Mutating a minibinder against the growth inhibitor PemK

The surface this binder covers on PemK, a growth inhibitor from Candidatus Diapherotrites, is a patch of beta strands and the loops beside them. It mixes hydrophobic side chains with exposed backbone, small polar residues and positive charges. The binder is an 89-residue helical minibinder that lays a long loop across the patch, with further contacts from nearby helices.

Target sequence: MNSLSFEQGEIIVAPIPFSNQFSAKIRPALVISKKEYNDKTEDIIVLKITSKGKDYPFDIQLKEKDLTDGKLTQESVIQTDFPVVIEKRSISQSIGKISKEKLKEVKQKIKELYEL

Starting binder sequence: SIEEIVRELESMPREERRRRIREILRDLFGEEKFRRLRRRAARLGPPDNDAPNFLSGDPEFDAALLLAAAEDDDVEDDVIIRQLREILQ

The predicted pose of the binder on its target:
Amino acid sequence: MNSLSFEQGEIIVAPIPFSNQFSAKIRPALVISKKEYNDKTEDIIVLKITSKGKDYPFDIQLKEKDLTDGKLTQESVIQTDFPVVIEKRSISQSIGKISKEKLKEVKQKIKELYEL
Amino acid sequence: SIEEIVRELESMPREERRRRIREILRDLFGEEKFRRLRRRAARLGPPDNDAPNFLSGDPEFDAALLLAAAEDDDVEDDVIIRQLREILQ
């Protein structure tokens, strides 16, 4: 049985219908909802991570040095303007966690997006 | 060598590449673990082409994802080859 306890800043792998909406495919995503919320609900909120990012103002670069666990072997971006709700039980694996510094950067960009 | 394996795979048709990847994984993990990998791959489903490649810290999960990618008709060759290279390192 997979763990159902997820922390903000974890990178998880799940079937997520980001790309074609016809079917869900396996991809990493960043858990952005806080742990207290994640523990009390069946769903969590994640941000899209893509290898094909562009220079959009709300994209945040994700490099190997930004992970405290796991390894992204390809340059990628976190799309802070692309939240998705997914079921916890659909998560195949937790593959790592971003650094506190990178998480702070993500949260600051979200604040900018929502004018908080 | 890893470079030789990659060149071999890049030069063959997809059907033969699929068979060769199964052979490589069977050789790496042994018959019993390979059978487990195949079952796990079927449950996982294929990766998305615009998702970044990664290593999870679990070699059997990483291999299962590679197998799922190789078995799927829509996963791009460079996604498959990049993952194989990481696993073989």
């Amino acid at each position: 049985m997979n763990s159902l306890s997820f922390e903000q800043g974890e990178i998880i792998v799940a079937p997520i219908p980001f790309s074609n909406q016809f079917s869900a495919k396996i991809r990493p995503a960043l858990v952005i909802s806080k742990k207290e919320y994640n523990d009390k609900t069946e769903d969590i909120i994640v941000l899209k991570i893509t290898s094909k990012g562009k220079d959009y103002p709300f994209d945040i670069q994700l490099k190997e040095k930004d992970l405290t666990d796991g390894k992204l072997t390809q340059e990628s971006v976190i799309q802070t303007d692309f939240p998705v709700v997914i079921e916890k039980r659909s998560i195949s694996q937790s593959i790592g966690k971003i650094s506190k510094e990178k998480l702070k950067e993500v949260k600051q960009k979200i604040k900018e997006l929502y004018e908080l | 060598s890893i470079e030789e394996i990659v060149r071999e795979l890049e030069s063959m048709p997809r059907e033969e590449r699929r068979r060769r990847i199964r052979e490589i994984l069977r050789d790496l993990f042994g018959e019993e673990k390979f059978r487990r990998l195949r079952r796990r791959a079927a449950r996982l489903g294929p990766p998305d082409n615009d998702a970044p490649n990664f290593l999870s810290g679990d070699p059997e999960f990483d291999a299962a994802l590679l197998l799922a990618a190789a078995e799927d008709d829509d996963v791009e060759d460079d996604v498959i080859i990049r993952q194989l290279r990481e696993i073989l390192q």

Every structure and binding outcome here is a computer prediction, and none has been measured. Each design adds one mutation to the running best, which at first is the starting binder.

The first design changes binder Pro47 to Tyr. This loop proline only grazes target Lys25 and Ile26. In terms of predicted binding, the mutation is a step backward from the running best. The tyrosine gains no more contact than the proline has, while binder Asp50 loses its salt bridge to target Lys48 and binder Leu65 comes away from target Ile26. Both flanking binder residues make backbone hydrogen bonds to Ile26, so the proline may help by keeping this stretch in shape.

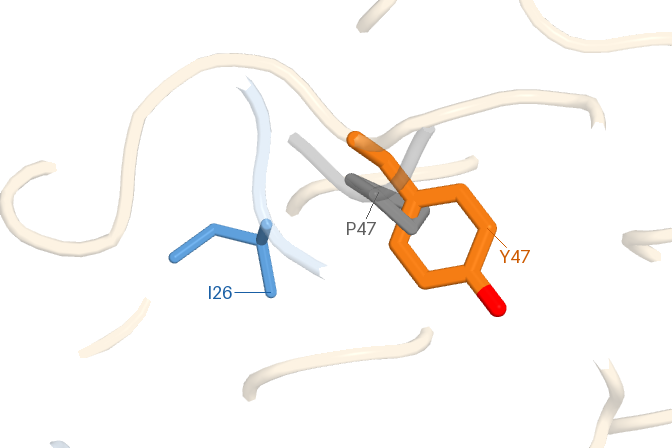
Binder Pro47 to Tyr beside target Ile26, with the old side chain in gray, the new one in orange and the target residue in blue. Dashes in these pictures mark polar contacts in a single prediction; a bond that most other predictions lack is treated as absent in the text.

Next is Leu65 to Phe, in the binder's fourth helix, where the leucine rests against target Ile26. With this mutation, the binder likely ranks alongside the running best in predicted binding. The phenylalanine keeps the Ile26 contact, so a larger hydrophobic group seems to fit. Contacts appear elsewhere, including a salt bridge from binder Glu86 to target Lys71, but bring no net gain, and the leucine stays.

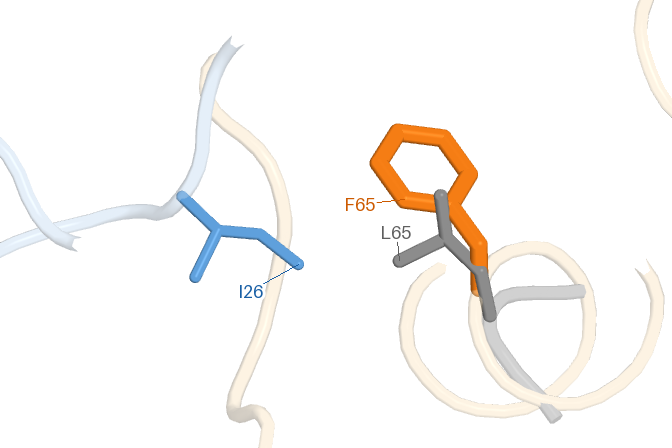
Binder Leu65 to Phe, with target Ile26.

In the same helix, binder Phe61 lies against target Ser92 and Gln93, and this design changes it to Leu. The mutation is worth a look, because it greatly impairs predicted binding. The leucine still reaches Gln93 but loses Ser92, and binder Leu65 no longer meets target Ile26. The broad aromatic ring probably covers this target strand and seats the helix in a way the smaller side chain cannot.

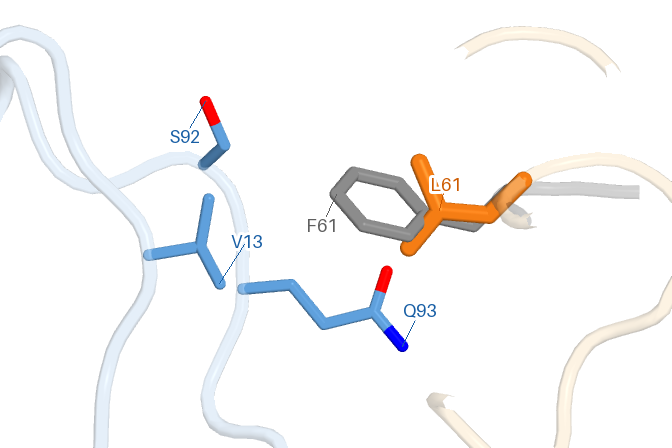
Binder Phe61 to Leu, with target Val13, Ser92 and Gln93.

Gly45 to Phe alters the start of the binder's loop, where the glycine just brushes target Ile26. In terms of computed binding, this is a large step backward. The variant has no reliable placement on the target, so its contacts cannot be read. There may be no room for a ring here, or the loop may need a backbone turn that glycine makes easily.

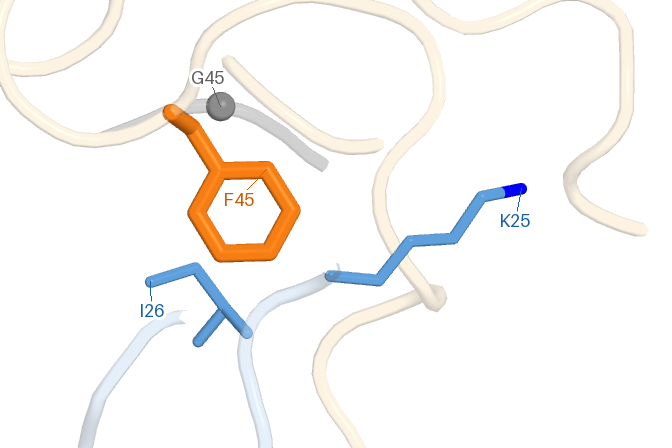
Binder Gly45 to Phe, with the variant laid onto the earlier design's pose beside target Lys25 and Ile26.

One residue earlier, in the binder's third helix, comes Leu44 to Asp. The leucine makes only glancing contact with target Ile26 and Ser92. With aspartate here, the binder is predicted to rank below the running best. The new side chain is just as peripheral, but binder Asp50 rearranges, gaining contacts around target Pro28, Thr50 and Ser51 and losing its salt bridges to Arg27 and Lys48. A charge beside the hydrophobic Ile26 may be unfavorable, or may disturb the loop that follows.

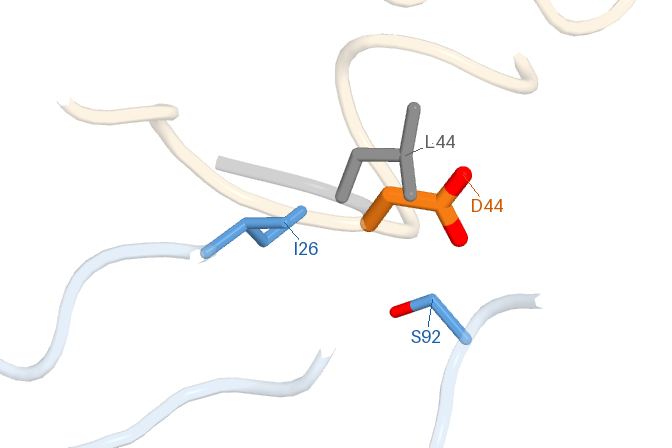
Binder Leu44 to Asp, with target Ile26 and Ser92.

Leu65 to Ala returns to the binder leucine that leans on target Ile26. This one deserves attention because it sharply weakens predicted binding. The complex is too uncertain to assign new contacts. Since phenylalanine is tolerated and alanine is not, the position probably needs hydrophobic bulk, either to cover Ile26 or to support the binder's own fold.

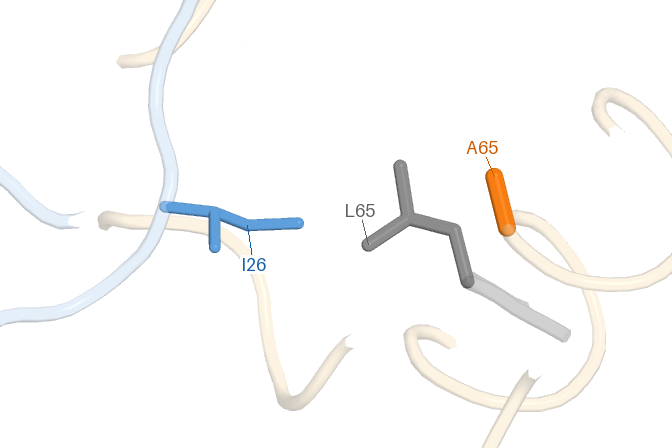
Binder Leu65 to Ala, with target Ile26.

Back in the binder's loop, the mutation is Leu55 to Trp. The leucine sits against target Lys71 and Thr73, and its backbone hydrogen bonds to that of Lys71. For predicted binding, the change is a major setback. Tryptophan keeps the backbone bond and the Lys71 contact but loses Thr73, and a new salt bridge from binder Glu86 to Lys71 does not compensate. The rigid indole likely fits this target loop less well than leucine does.

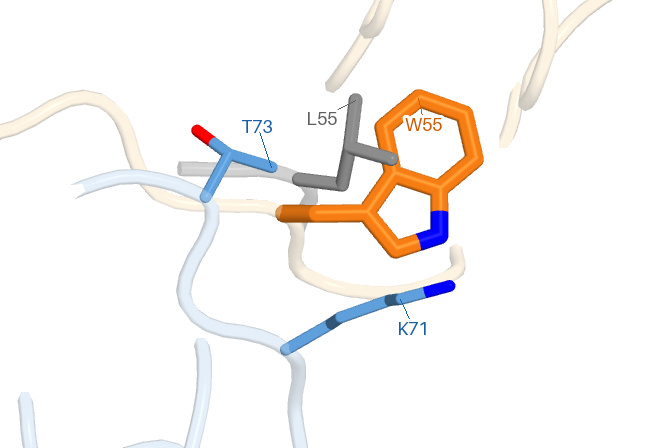
Binder Leu55 to Trp, with target Lys71 and Thr73.

Phe54 to Asp replaces a binder loop residue that nestles among target Val13, Pro28, Leu72 and Ile95. With this mutation, the binder is expected to rank far below the running best. No dependable bound arrangement emerges. The likely reason is that these target residues are all nonpolar, so a carboxylate would have to shed its water without finding a partner, while the ring's packing is lost too.

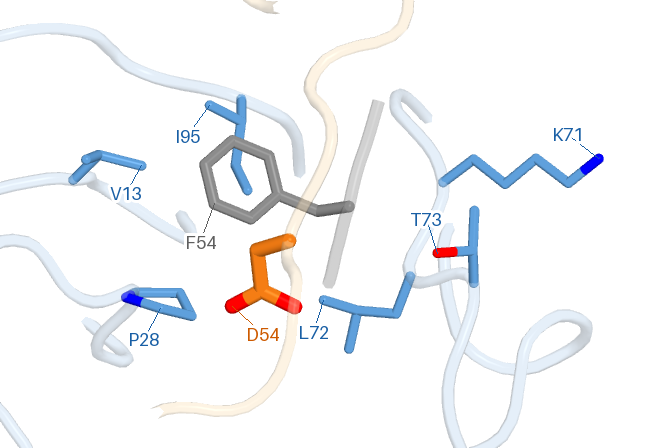
Binder Phe54 to Asp, with the variant laid onto the earlier design's pose among target Val13, Pro28, Lys71, Leu72, Thr73 and Ile95.

Further along the binder's loop is Gly57 to Pro, at a glycine with no consistent target contact. The mutation is worth a look, because it improves predicted binding. The proline makes light contact with target Ser94 and Ile95. That seems too little to explain the gain alone, and the ring may also stiffen the loop, lowering the cost of ordering it on the target. Pro57 is carried forward in the new running best.

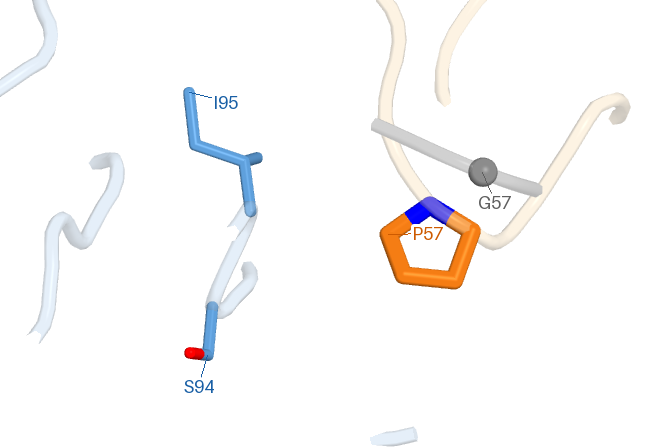
Binder Gly57 to Pro, with target Ser94 and Ile95.

Arg38 to Lys falls in the binder's third helix, where the arginine makes no lasting contact with PemK. In terms of modelled binding, it is neither a gain nor a loss. The lysine does not engage the target either, which fits a swap that preserves charge away from the interface. Arg38 stays.

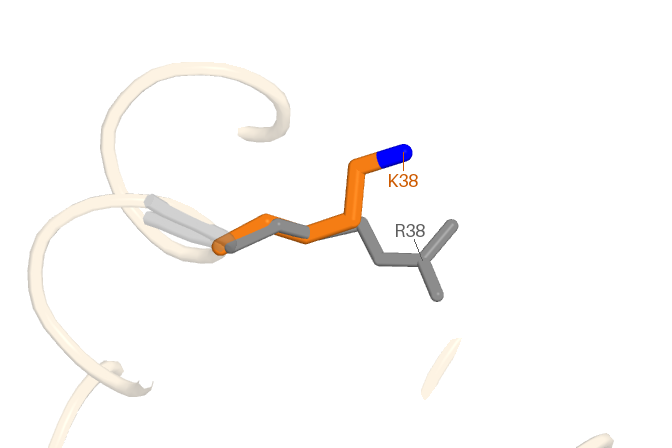
Binder Arg38 to Lys, with no target residue close enough to be drawn.

Pro52 to Leu changes the middle of the binder's loop, where the proline is tucked against target Pro28, Ile49, Thr50, Ser51, Leu72 and Ser76. With leucine here, the binder is predicted to rank far above the running best. Surprisingly, the leucine gives up that packing and only skims target Thr73. Binder Asp50 now lies against target Pro28 and hydrogen bonds to Thr50 through its side chain, giving up backbone bonds to Thr50 and Ser51 and its salt bridge to Arg27. Binder Arg40 also picks up a hydrogen bond to target Gln93.

The leucine's own contacts do not explain so large a gain. Removing the proline's backbone constraint may let the loop settle into a better shape. This design, carrying both Leu52 and Pro57, becomes the running best.

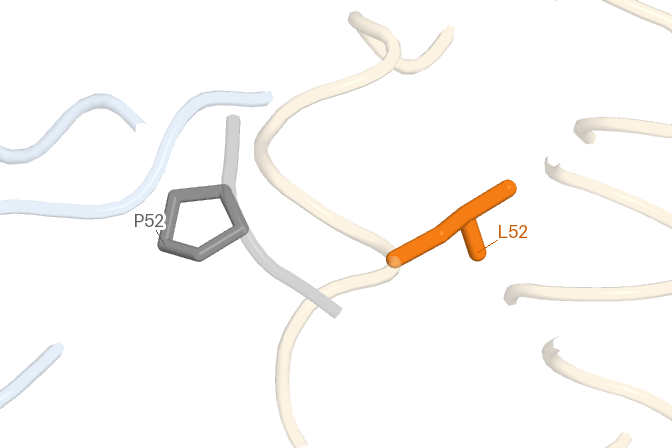
Binder Pro52 to Leu, with the old binder laid onto the new pose and no target residue close enough to be drawn.

Next door is Asn53 to Tyr. The binder's asparagine hydrogen bonds to target Ser51, touches Gln74 and holds Thr73 through its backbone. As far as predicted binding goes, the mutation leaves things level. Tyrosine keeps the backbone bonds and lies against Ser51 and Gln74, although the Ser51 hydrogen bond disappears, as do those from binder Phe54 and Gln83 to target Thr73. The backbone pairing at position 53 may matter more than the side chain. The asparagine is retained.

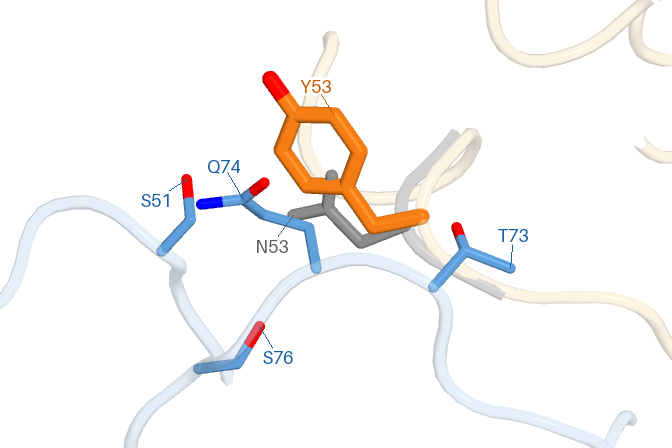
Binder Asn53 to Tyr, with target Ser51, Thr73, Gln74 and Ser76.

Ala51 to Ile enlarges a binder loop residue that, in the running best, touches target Ile26. With isoleucine, the binder is expected to rank alongside the running best. The side chain now meets target Val13, Arg27 and Pro28, and binder Asp58 gains a hydrogen bond to target Gln93. Leaving Ile26 may offset what is gained, and the mutation is not kept.

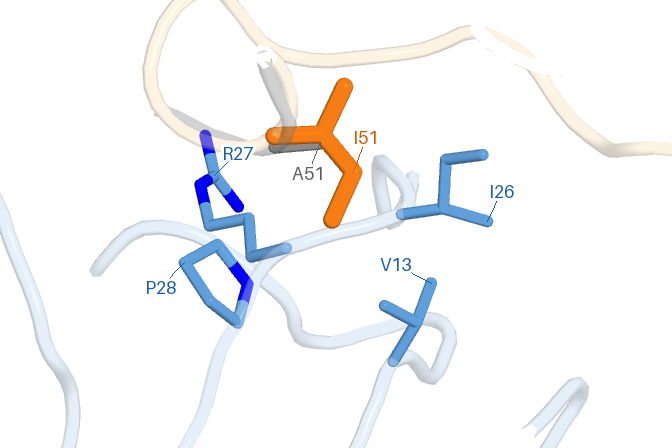
Binder Ala51 to Ile, with target Val13, Ile26, Arg27 and Pro28.

Asn53 to Asp puts a charge on the binder residue that contacts target Ser51, Thr73 and Gln74. It is informative because it doesn't appreciably move predicted binding. Aspartate preserves those interactions and adds a backbone hydrogen bond to Gln74. Asparagine, tyrosine and aspartate all fare alike, which again suggests that the backbone does most of the work. Asn53 stays.

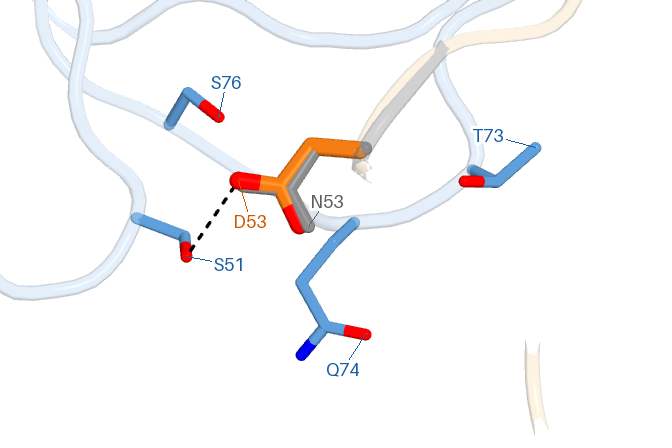
Binder Asn53 to Asp, with target Ser51, Thr73, Gln74 and Ser76.

Ala51 to Val revisits the binder alanine beside target Ile26. In terms of computed binding, it is neither better nor worse than the running best. Valine shifts its contact to target Val13 and Pro28, and binder Phe54 loses its backbone hydrogen bond to target Thr73. As with isoleucine, extra bulk seems to trade one set of contacts for another, and the alanine remains.

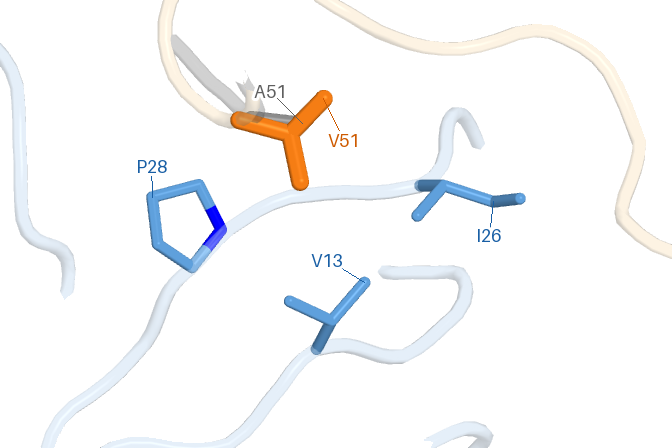
Binder Ala51 to Val, with target Val13, Ile26 and Pro28.

Phe54 to Ile replaces a binder ring that now sits among target Ile11, Pro28, Ile49, Leu62, Leu67, Leu72 and Ile95, with a backbone hydrogen bond to Thr73. With this mutation, the binder likely ranks about level with the running best in predicted binding. Isoleucine reaches only Ile11, Leu72 and Ile95, while binder Leu52 gains a backbone hydrogen bond to Thr73. Set against the aspartate result, this suggests that being hydrophobic matters more here than being aromatic, although the two mutations are made in different backgrounds. Phe54 is kept.

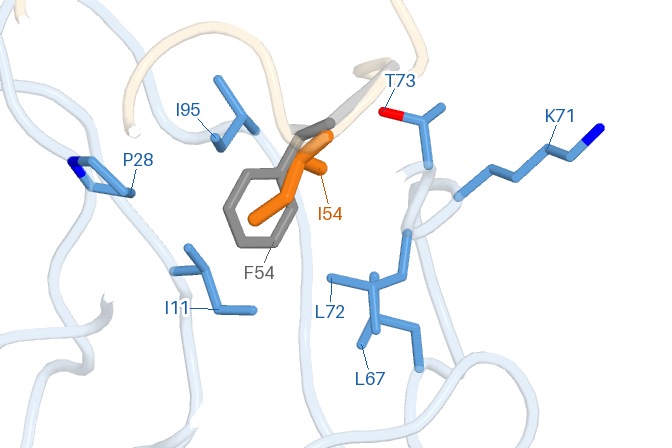
Binder Phe54 to Ile, with target Ile11, Pro28, Leu67, Lys71, Leu72, Thr73 and Ile95.

The best design overall combines Gly57 to Pro with Pro52 to Leu, and it ranks far above the starting binder in predicted binding, with a confidently modelled interface.

Final binder sequence: SIEEIVRELESMPREERRRRIREILRDLFGEEKFRRLRRRAARLGPPDNDALNFLSPDPEFDAALLLAAAEDDDVEDDVIIRQLREILQ

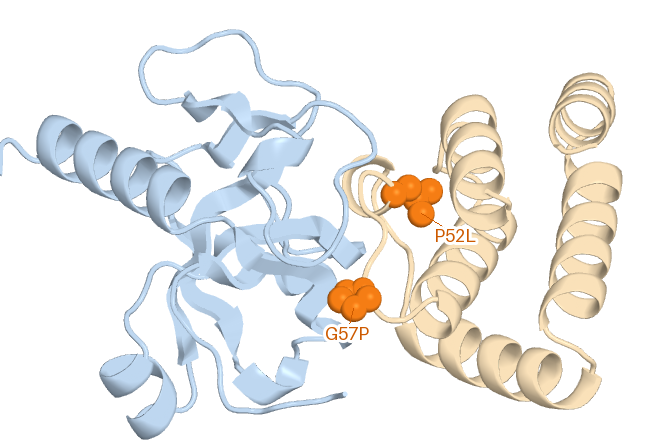
The whole final complex, with the target in pale blue, the binder in pale orange and the side chains that differ from the start as orange spheres.

For this face of PemK, the predictions favor a loop that pairs its backbone with the target's and anchors a hydrophobic side chain in the nonpolar patch. Binder Pro46 and Asp48 pair with target Ile26, binder Asn53 with target Thr73, and binder Leu55 with target Lys71. The anchor is binder position 54, where phenylalanine or isoleucine serves. Around it, the predictions favor leucine at 55, the aromatic ring at 61, and leucine or phenylalanine at 65. The final model also has salt bridges from binder Asp48, Asp74 and Glu86 to target Arg27, Lys25 and Lys71 respectively, though no mutation tests them directly.

Loop shape appears to matter as much as contact. The favored binder has glycine at 45, proline at 47 and 57, and leucine in place of proline at 52, while positions 38, 51 and 53 accept the substitutions tried without benefit. The predictions argue against aspartate at 44 or 54, a bulky ring at 45 or 55, and shrinking the side chains at 61 or 65. They also argue against judging a design by how much it touches, since added contacts often change nothing here and the largest predicted gain comes at a residue that gives up its packing.